# Swapping side chains on a nanobody against a PAAR protein

The target is a PAAR repeat-containing protein from Burkholderiaceae, or possibly one domain of it.

Target sequence: MRDLTGRDAARLGDKTDHGSTIIQAAAELKHRGIPTALDGHLTECPRCGGTYPIIATGARRHKGVKVALIGDKTACGATIIPA

The binder is a nanobody of 126 residues, starting as: QVQLVESGGALVQPGGSLRLSCAASGFISSILEMRWYRQAPGKEREWVAAINGRSSYTTYEDSVKGRFTISRDDARNTVYLQMNSLKPEDTAVYYCAALATVSGGGLGIVTAKTHWGQGTQVTVSS

Folding the sequences together gives this model.
């Protein structure tokens, strides 16, 4: 699943440049068999200590909530990277 | 549930090498990522390395980058941490961890949580 800029949807278990991991995702919206993360879904960031929501920028929505993309940031300033 | 058993911890001299193993069992299909953490005396547990369960993408904490290598053997459901050029500051209990989905999450949301092994002691001293 990609937006018009060619960036893939962020998925459960994807990493950030802080080494954090997406720990929440939508159960019913999958990309290549893996649930996709939405705006506000949590990452676990050991560098920053705690959980931080994704700030999604994509145009696609799932049940009214933006789908997160590779390249989107989290509230602790991490960037979701390709994995 | 997921069960993790670490092995391979030992006493080694500075500059030495050690290979840790982590065997996974149980609901291994729920595992998204395998990780190594370590906890030195008096310090908080810190993340060391991770390997994605679907791709071979690996990540490392800065202080171990270039010295430690995480790898996996999918046929044996085992993850390894090859530790080279060991230093006294690498002394810690090393924990294997699995990031795995859990049943009973909120409606419409899947959540992953970390499952821990019991730990294996690595001591680097002359």
């Amino acid at each position: 699943m990609r937006d018009l800029t060619g960036r893939d949807a962020a998925r459960l278990g994807d990493k950030t440049d802080h080494g954090s991991t997406i720990i929440q995702a939508a159960a019913e919206l999958k990309h290549r068999g893996i649930p996709t993360a939405l705006d506000g879904h949590l990452t676990e960031c050991p560098r920053c200590g705690g959980t931080y929501p994704i700030i999604a920028t994509g145009a696609r929505r799932h049940k009214g909530v933006k789908v997160a993309l590779i390249g989107d940031k989290t509230a602790c300033g991490a960037t979701i990277i390709p994995a | 549930q997921v069960q993790l058993v670490e092995s391979g911890g030992a006493l080694v001299q500075p500059g030495g090498s050690l290979r840790l193993s982590c065997a996974a069992s149980g609901f291994i299909s729920s595992i998204l990522e395998m990780r190594w953490y370590r906890q030195a005396p008096g310090k908080e547990r810190e993340w060391v390395a991770a390997i994605n369960g679907r791709s071979s993408y690996t990540t490392y904490e800065d202080s171990v980058k270039g010295r430690f290598t995480i790898s996996r053997d999918d046929a044996r459901n085992t993850v390894y941490l090859q530790m080279n050029s060991l230093k006294p500051e690498d002394t810690a209990v090393y924990y294997c961890a699995a990031l795995a989905t859990v049943s009973g999450g909120g409606l419409g949301i899947v959540t992953a949580k970390t499952h821990w092994g019991q730990g294996t002691q690595v001591t680097v001293s002359s």

Numbering is sequential along each chain, with no antibody scheme. The site on the target spans strands and loops, mixing nonpolar residues (L12, I23, I34, P46) with charged ones (R11, D14, K15, E44). All three binder CDR loops reach it, and CDR3 pairs its backbone with target I23, A25 and A27.

Every structure here, and every gain, loss or tie, is a computational estimate rather than a measurement. Each mutant is compared with the parent sequence, the best design up to that point.

## L99S + T101V

In CDR3, binder L99 rests on target T21 and I23, while binder T101 grazes target L12. Set against the parent sequence, the mutant has superior predicted binding.

The serine only brushes target E44, the valine still grazes L12, and binder T59 gains contact with target G19. These contacts do not clearly explain the gain. Both swaps carry forward.

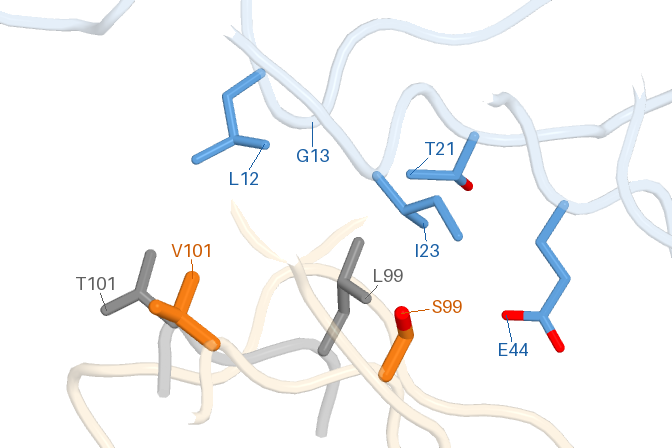
L99S + T101V near target L12, T21, I23 and E44, with old side chains gray, new ones orange and target residues blue. Only one of the repeated predictions is pictured each time, with dashes for its possible hydrogen bonds; only those that persist from model to model count as bonds in the text.

## V110L + A112Y

Binder V110 lies against target L12 and A27, and binder A112 against target I23; both also make backbone hydrogen bonds to the target. In this mutant, predicted recognition is far poorer.

No reliable pose emerges. Larger side chains, especially tyrosine, may crowd the paired backbones apart.

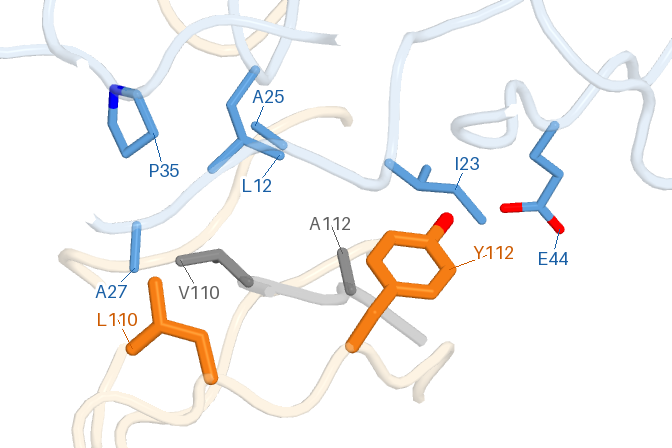
V110L + A112Y laid onto the parent's pose, near target L12, I23, A25 and A27.

## R54F + S99D

In CDR2, binder R54 forms a salt bridge with target D14, hydrogen-bonds to the L12 backbone and touches G13 and I34, close to the like-charged R11. Binder S99 brushes target E44. With these swaps, the nanobody is expected to bind much less strongly.

Its placement becomes uncertain. Phenylalanine cannot replace arginine's polar bonds, and aspartate may repel E44.

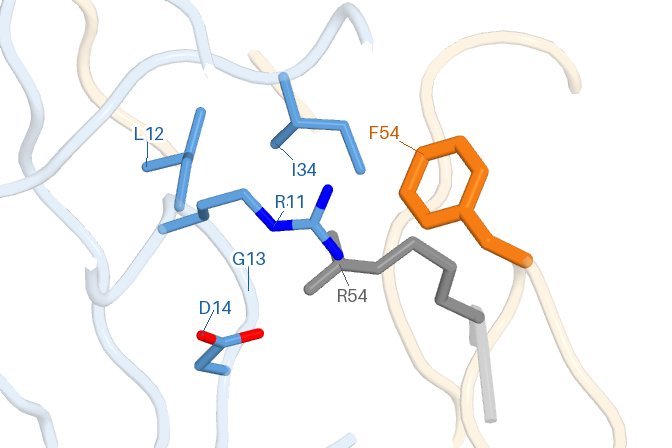
R54F near target R11, L12, D14 and I34.

## G108I + T114V

In CDR3, binder G108 pairs backbones with target A27, and binder T114 hydrogen-bonds to target E44. Beside the parent sequence, modelled binding is far inferior.

There is no dependable pose to inspect. Isoleucine may restrict a backbone that needs glycine's freedom, and valine lacks a hydroxyl for E44.

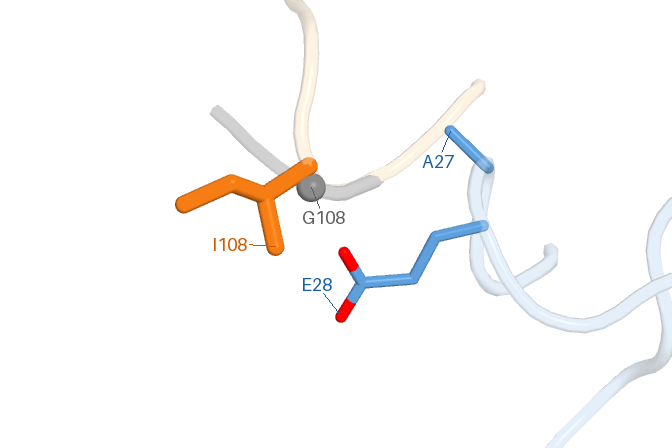
G108I beside target A27 and E28.

## G108V + T111P

Binder G108, the partner of target A27, changes along with binder T111, which touches and hydrogen-bonds to target Q24. Computed recognition is much poorer.

The binder cannot be placed with confidence. Valine and proline both restrict backbone shape, which could distort this stretch of CDR3.

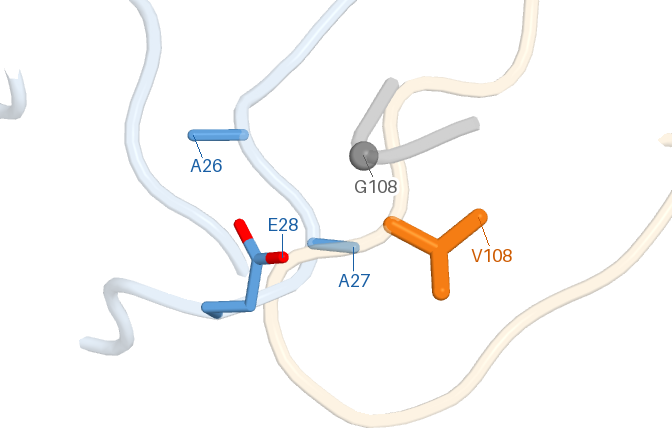
G108V laid onto the parent's pose, beside target A26, A27 and E28.

## G53M + T114K

Binder G53 in CDR2 has no lasting target contact, while binder T114 hydrogen-bonds to target E44. So edited, the nanobody is predicted to bind more strongly.

The lysine forms a salt bridge with E44, and binder R35 gains a hydrogen bond to that residue's backbone. Charge pairing is the likely benefit, though the methionine, which stays off the target, could help indirectly. Both swaps carry forward.

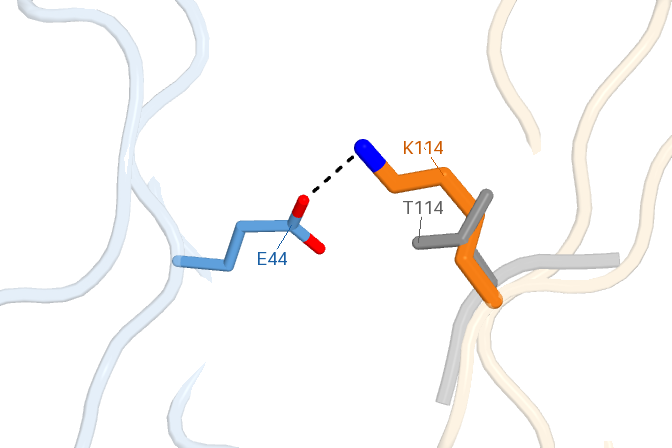
T114K beside target E44.

## I28T + V101R

Binder I28 in CDR1 makes no steady contact, and binder V101 grazes target L12. Against the parent sequence, predicted binding is far inferior.

The threonine stays off the target, and the arginine only skims target L12 and P35. The contacts explain little, though a charge may be unwelcome beside this nonpolar patch.

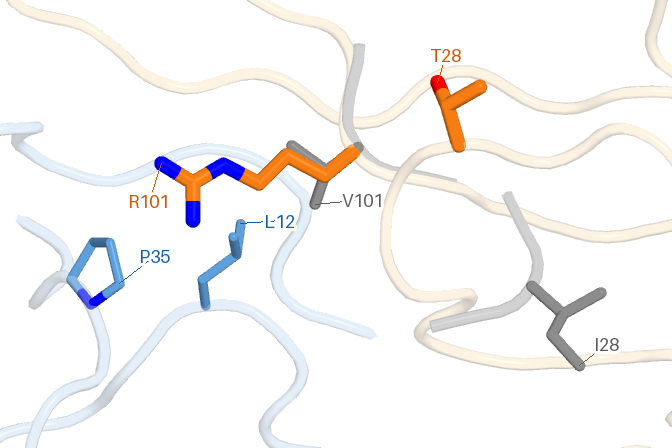
I28T + V101R, with target L12 and P35.

## Y57L + T111A

Binder Y57 in CDR2 leans on target K15 and I81, and binder T111 on target Q24. Modelled recognition in this mutant is far poorer.

The leucine keeps K15 but loses I81, while the alanine hardly reaches target I23 and Q24. Thinner packing at both positions is a plausible cause.

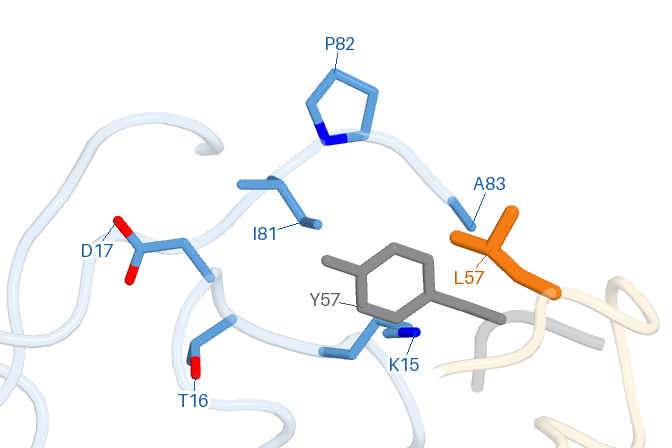
Y57L near target K15, I81 and A83.

## Y57F + V110I

Binder Y57 contacts target K15 and I81, and binder V110 contacts target L12 and A27. With these swaps, the nanobody is expected to bind about as strongly.

The phenylalanine lies against target K15 and G19. The isoleucine keeps the backbone bond to target A25 and touches A27 and P35. Similar side chains apparently trade comparable contacts, and the parent sequence stays.

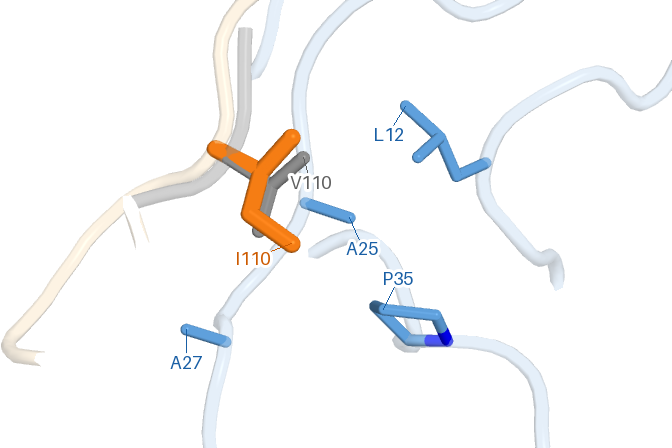
V110I among target L12, A25, A27 and P35.

## Y57P + V110L

The same binder positions change: Y57, on target K15 and I81, and V110, on target L12 and A27. Compared with the parent sequence, computed binding is far inferior.

The leucine reaches the same partners as isoleucine does, but the proline loses steady contact. Suspicion therefore falls on proline, which removes the ring and may bend CDR2, although leucine is not cleared.

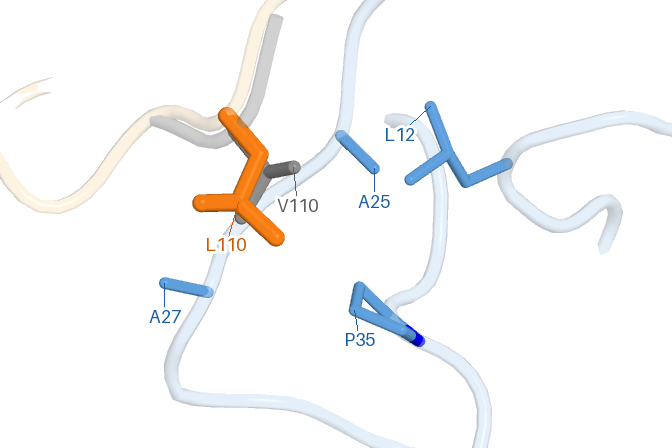
V110L among target L12, A25, A27 and P35.

## R54K + A112M

Binder R54 bonds to target D14 and the L12 backbone, while binder A112 sits against target I23. Predicted recognition is much poorer.

No trustworthy pose results. Lysine keeps the charge but lacks arginine's spread of hydrogen-bond donors, and methionine may be too large. Either could be responsible.

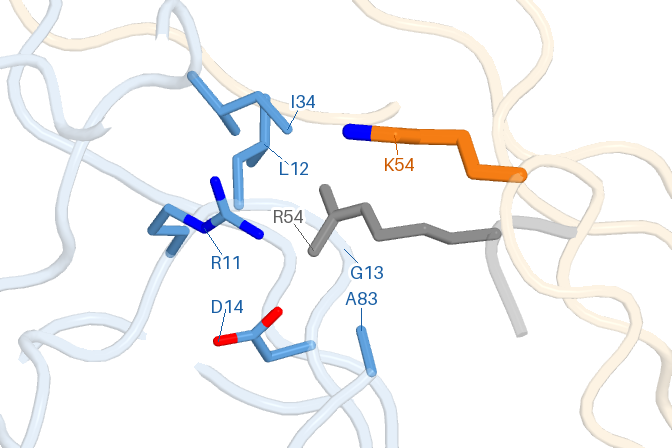
R54K near target R11, L12, D14 and I34.

## G104R + K114T

Binder G104 in CDR3 has no stable contact, and binder K114 pairs with target E44. Changed this way, the nanobody is predicted to bind less strongly.

The arginine just reaches target A27. The threonine offers E44 a hydrogen bond in place of a salt bridge, and binder R35 loses its bond to the E44 backbone. This reversal supports a role for lysine's charge.

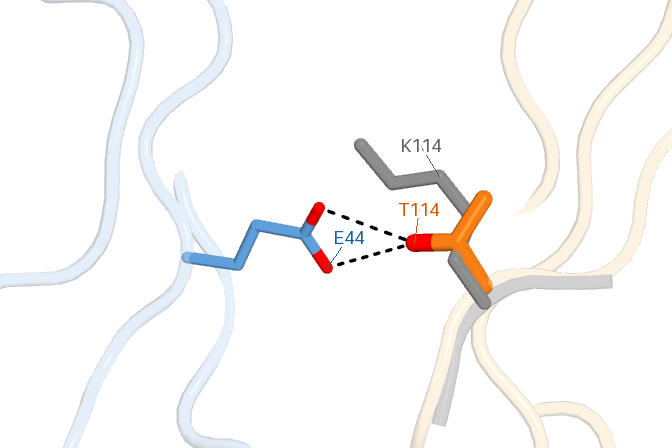
K114T beside target E44.

## R35K + Y57N

Binder R35 in CDR1 holds target E44 by side chain and backbone and touches P46. Binder Y57 covers target K15 and I81. Set against the parent sequence, the mutant has inferior modelled binding.

The lysine keeps only the salt bridge, and the asparagine trades packing for a hydrogen bond to the target A83 backbone. New polar contacts seem not to repay the losses.

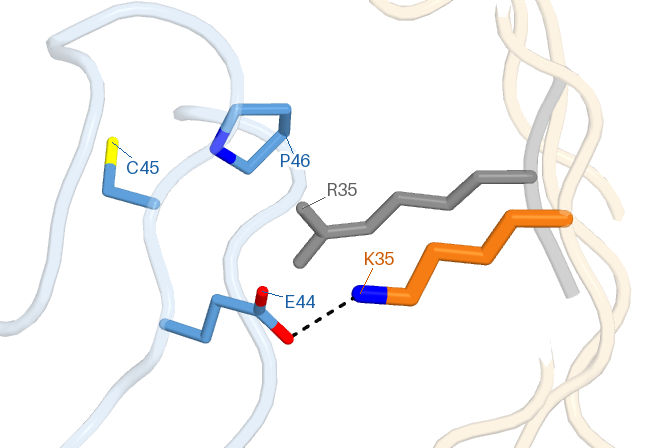
R35K near target E44, C45 and P46.

## N52D + V101I

Binder N52 in CDR2 hydrogen-bonds to the target G13 backbone, and binder V101 grazes target L12. Computed recognition is poorer.

The aspartate gains a salt bridge with target K15, and the isoleucine settles onto L12. Both look attractive, but losing the G13 bond and some neighboring packing may outweigh them.

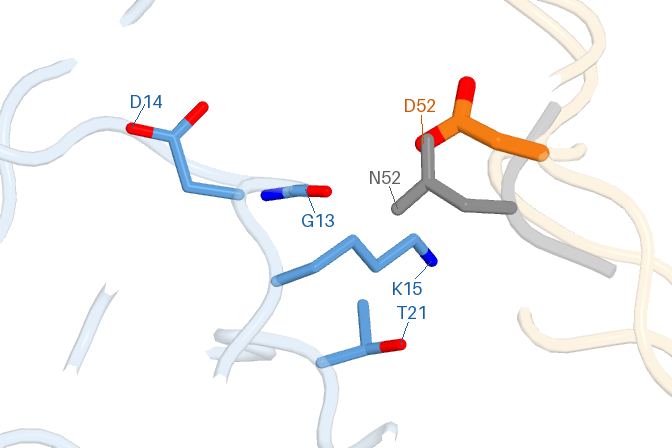
N52D near target G13, D14, K15 and T21.

## G108Y + K114I

Binder G108 pairs backbones with target A27, and binder K114 pairs charges with target E44. With these swaps, the nanobody is expected to bind far less strongly.

The tyrosine preserves the backbone bond, but the isoleucine scarcely meets E44, and binder V110 leaves target L12. The lost salt bridge and a shifted CDR3 may both contribute.

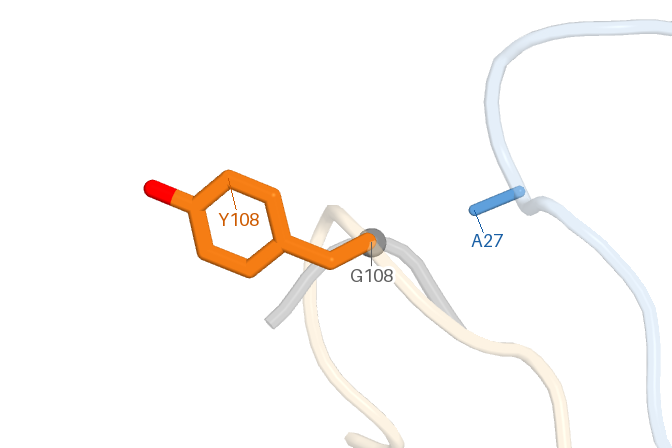
G108Y beside target A27.

## R54Y + V110I

Binder R54 bonds to target D14 and the L12 backbone, and binder V110 rests on target L12 and A27. Next to the parent sequence, predicted binding is far inferior.

The tyrosine still touches target G13 and I34 but loses the polar bonds. The isoleucine repeats the contacts tolerated in Y57F + V110I, so losing arginine is the likelier cause.

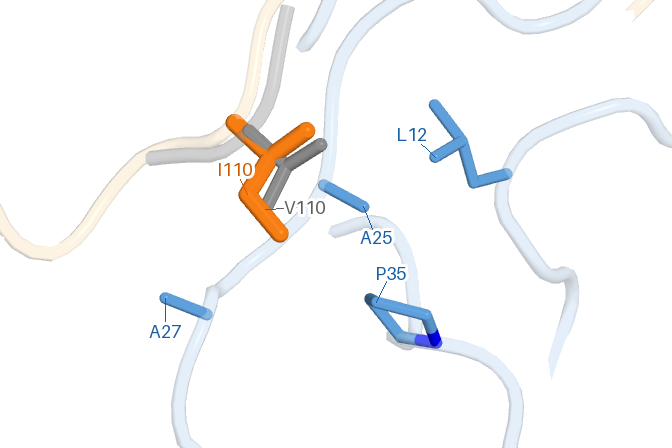
V110I with target L12, A25, A27 and P35.

## R35N + Y57F

Binder R35 engages target E44 and P46, while binder Y57 lies on target K15 and I81. In this mutant, modelled recognition is poorer.

The asparagine makes no lasting contact, and the phenylalanine keeps K15. Since Y57F is tolerated alongside V110I, the short, neutral asparagine probably accounts for the drop.

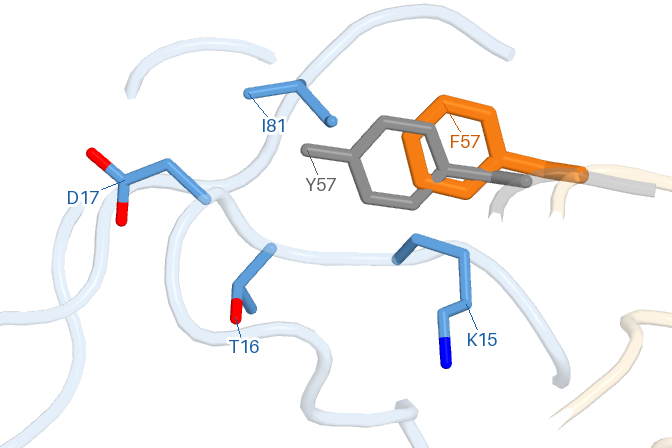
Y57F near target K15, T16, D17 and I81.

## S55V + T111S

Binder S55 in CDR2 hydrogen-bonds to target K15 and touches A83, and binder T111 rests on target Q24. So edited, the nanobody is predicted to bind much less strongly.

The valine keeps A83 but cannot bond to K15, and the serine only skims target I23 and Q24. The missing hydroxyl at 55, the missing methyl at 111, or both may matter.

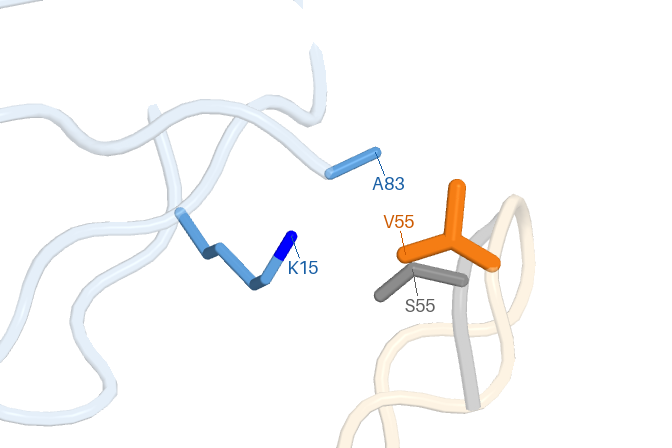
S55V beside target K15 and A83.

## S99L + L107S

In CDR3, binder S99 brushes target E44, and binder L107 has no steady partner. Against the parent sequence, computed binding is superior.

The restored leucine meets target T21, and binder E33 regains its salt bridge with target K15. Binder S107 stays off the target, where a polar residue may suit the solvent. Position 99 has now changed in both directions in improved mutants, so the accompanying swaps may matter more. Both swaps are kept.

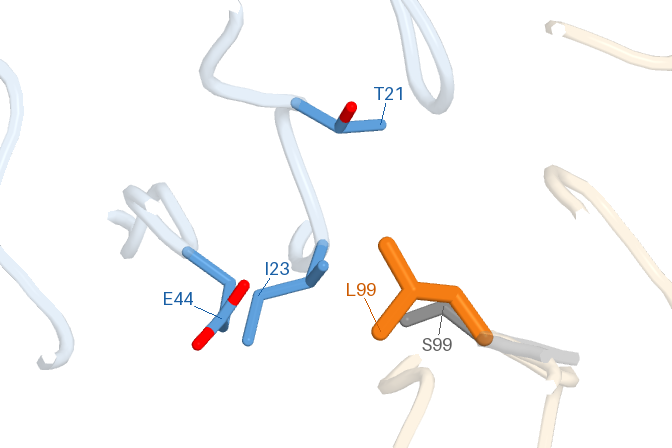
S99L near target T21, I23 and E44.

## The resulting design

The best design carries G53M + T101V + L107S + T114K. It is predicted to bind far better than the start, with a confidently modelled interface.

Final sequence: QVQLVESGGALVQPGGSLRLSCAASGFISSILEMRWYRQAPGKEREWVAAINMRSSYTTYEDSVKGRFTISRDDARNTVYLQMNSLKPEDTAVYYCAALAVVSGGGSGIVTAKKHWGQGTQVTVSS

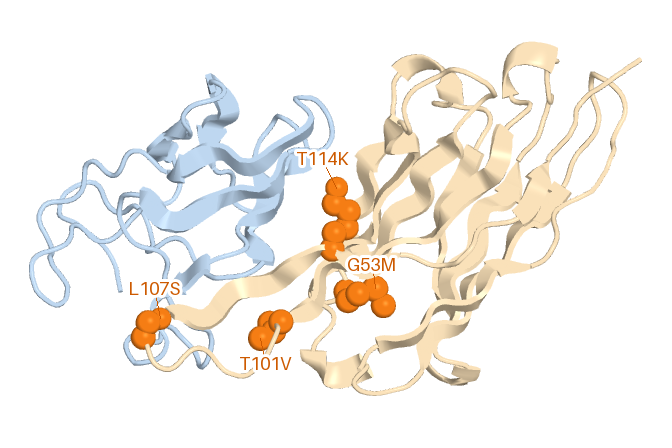
The final complex, with the target pale blue, the binder pale orange and side chains that differ from the start as orange spheres.

## What this target wants from a binder

The predictions favor a CDR3 that pairs its backbone with target I23, A25 and A27. On the binder, that means glycine at 108, valine or perhaps isoleucine at 110, threonine at 111 and a small alanine at 112.

They also favor matched charges: binder R35 and K114 at target E44, binder R54 at target D14, and binder E33 at target K15. An aromatic ring at binder 57 and the neutral hydrogen-bonding side chains of binder N52 and S55 complete the preferred CDR2 surface.

Because the swaps come in pairs, advice on single positions is inference. The predictions argue against bulk or proline in the paired stretch of CDR3, shrinking binder T111, putting arginine at 101, and replacing binder R35 or R54, even with lysine.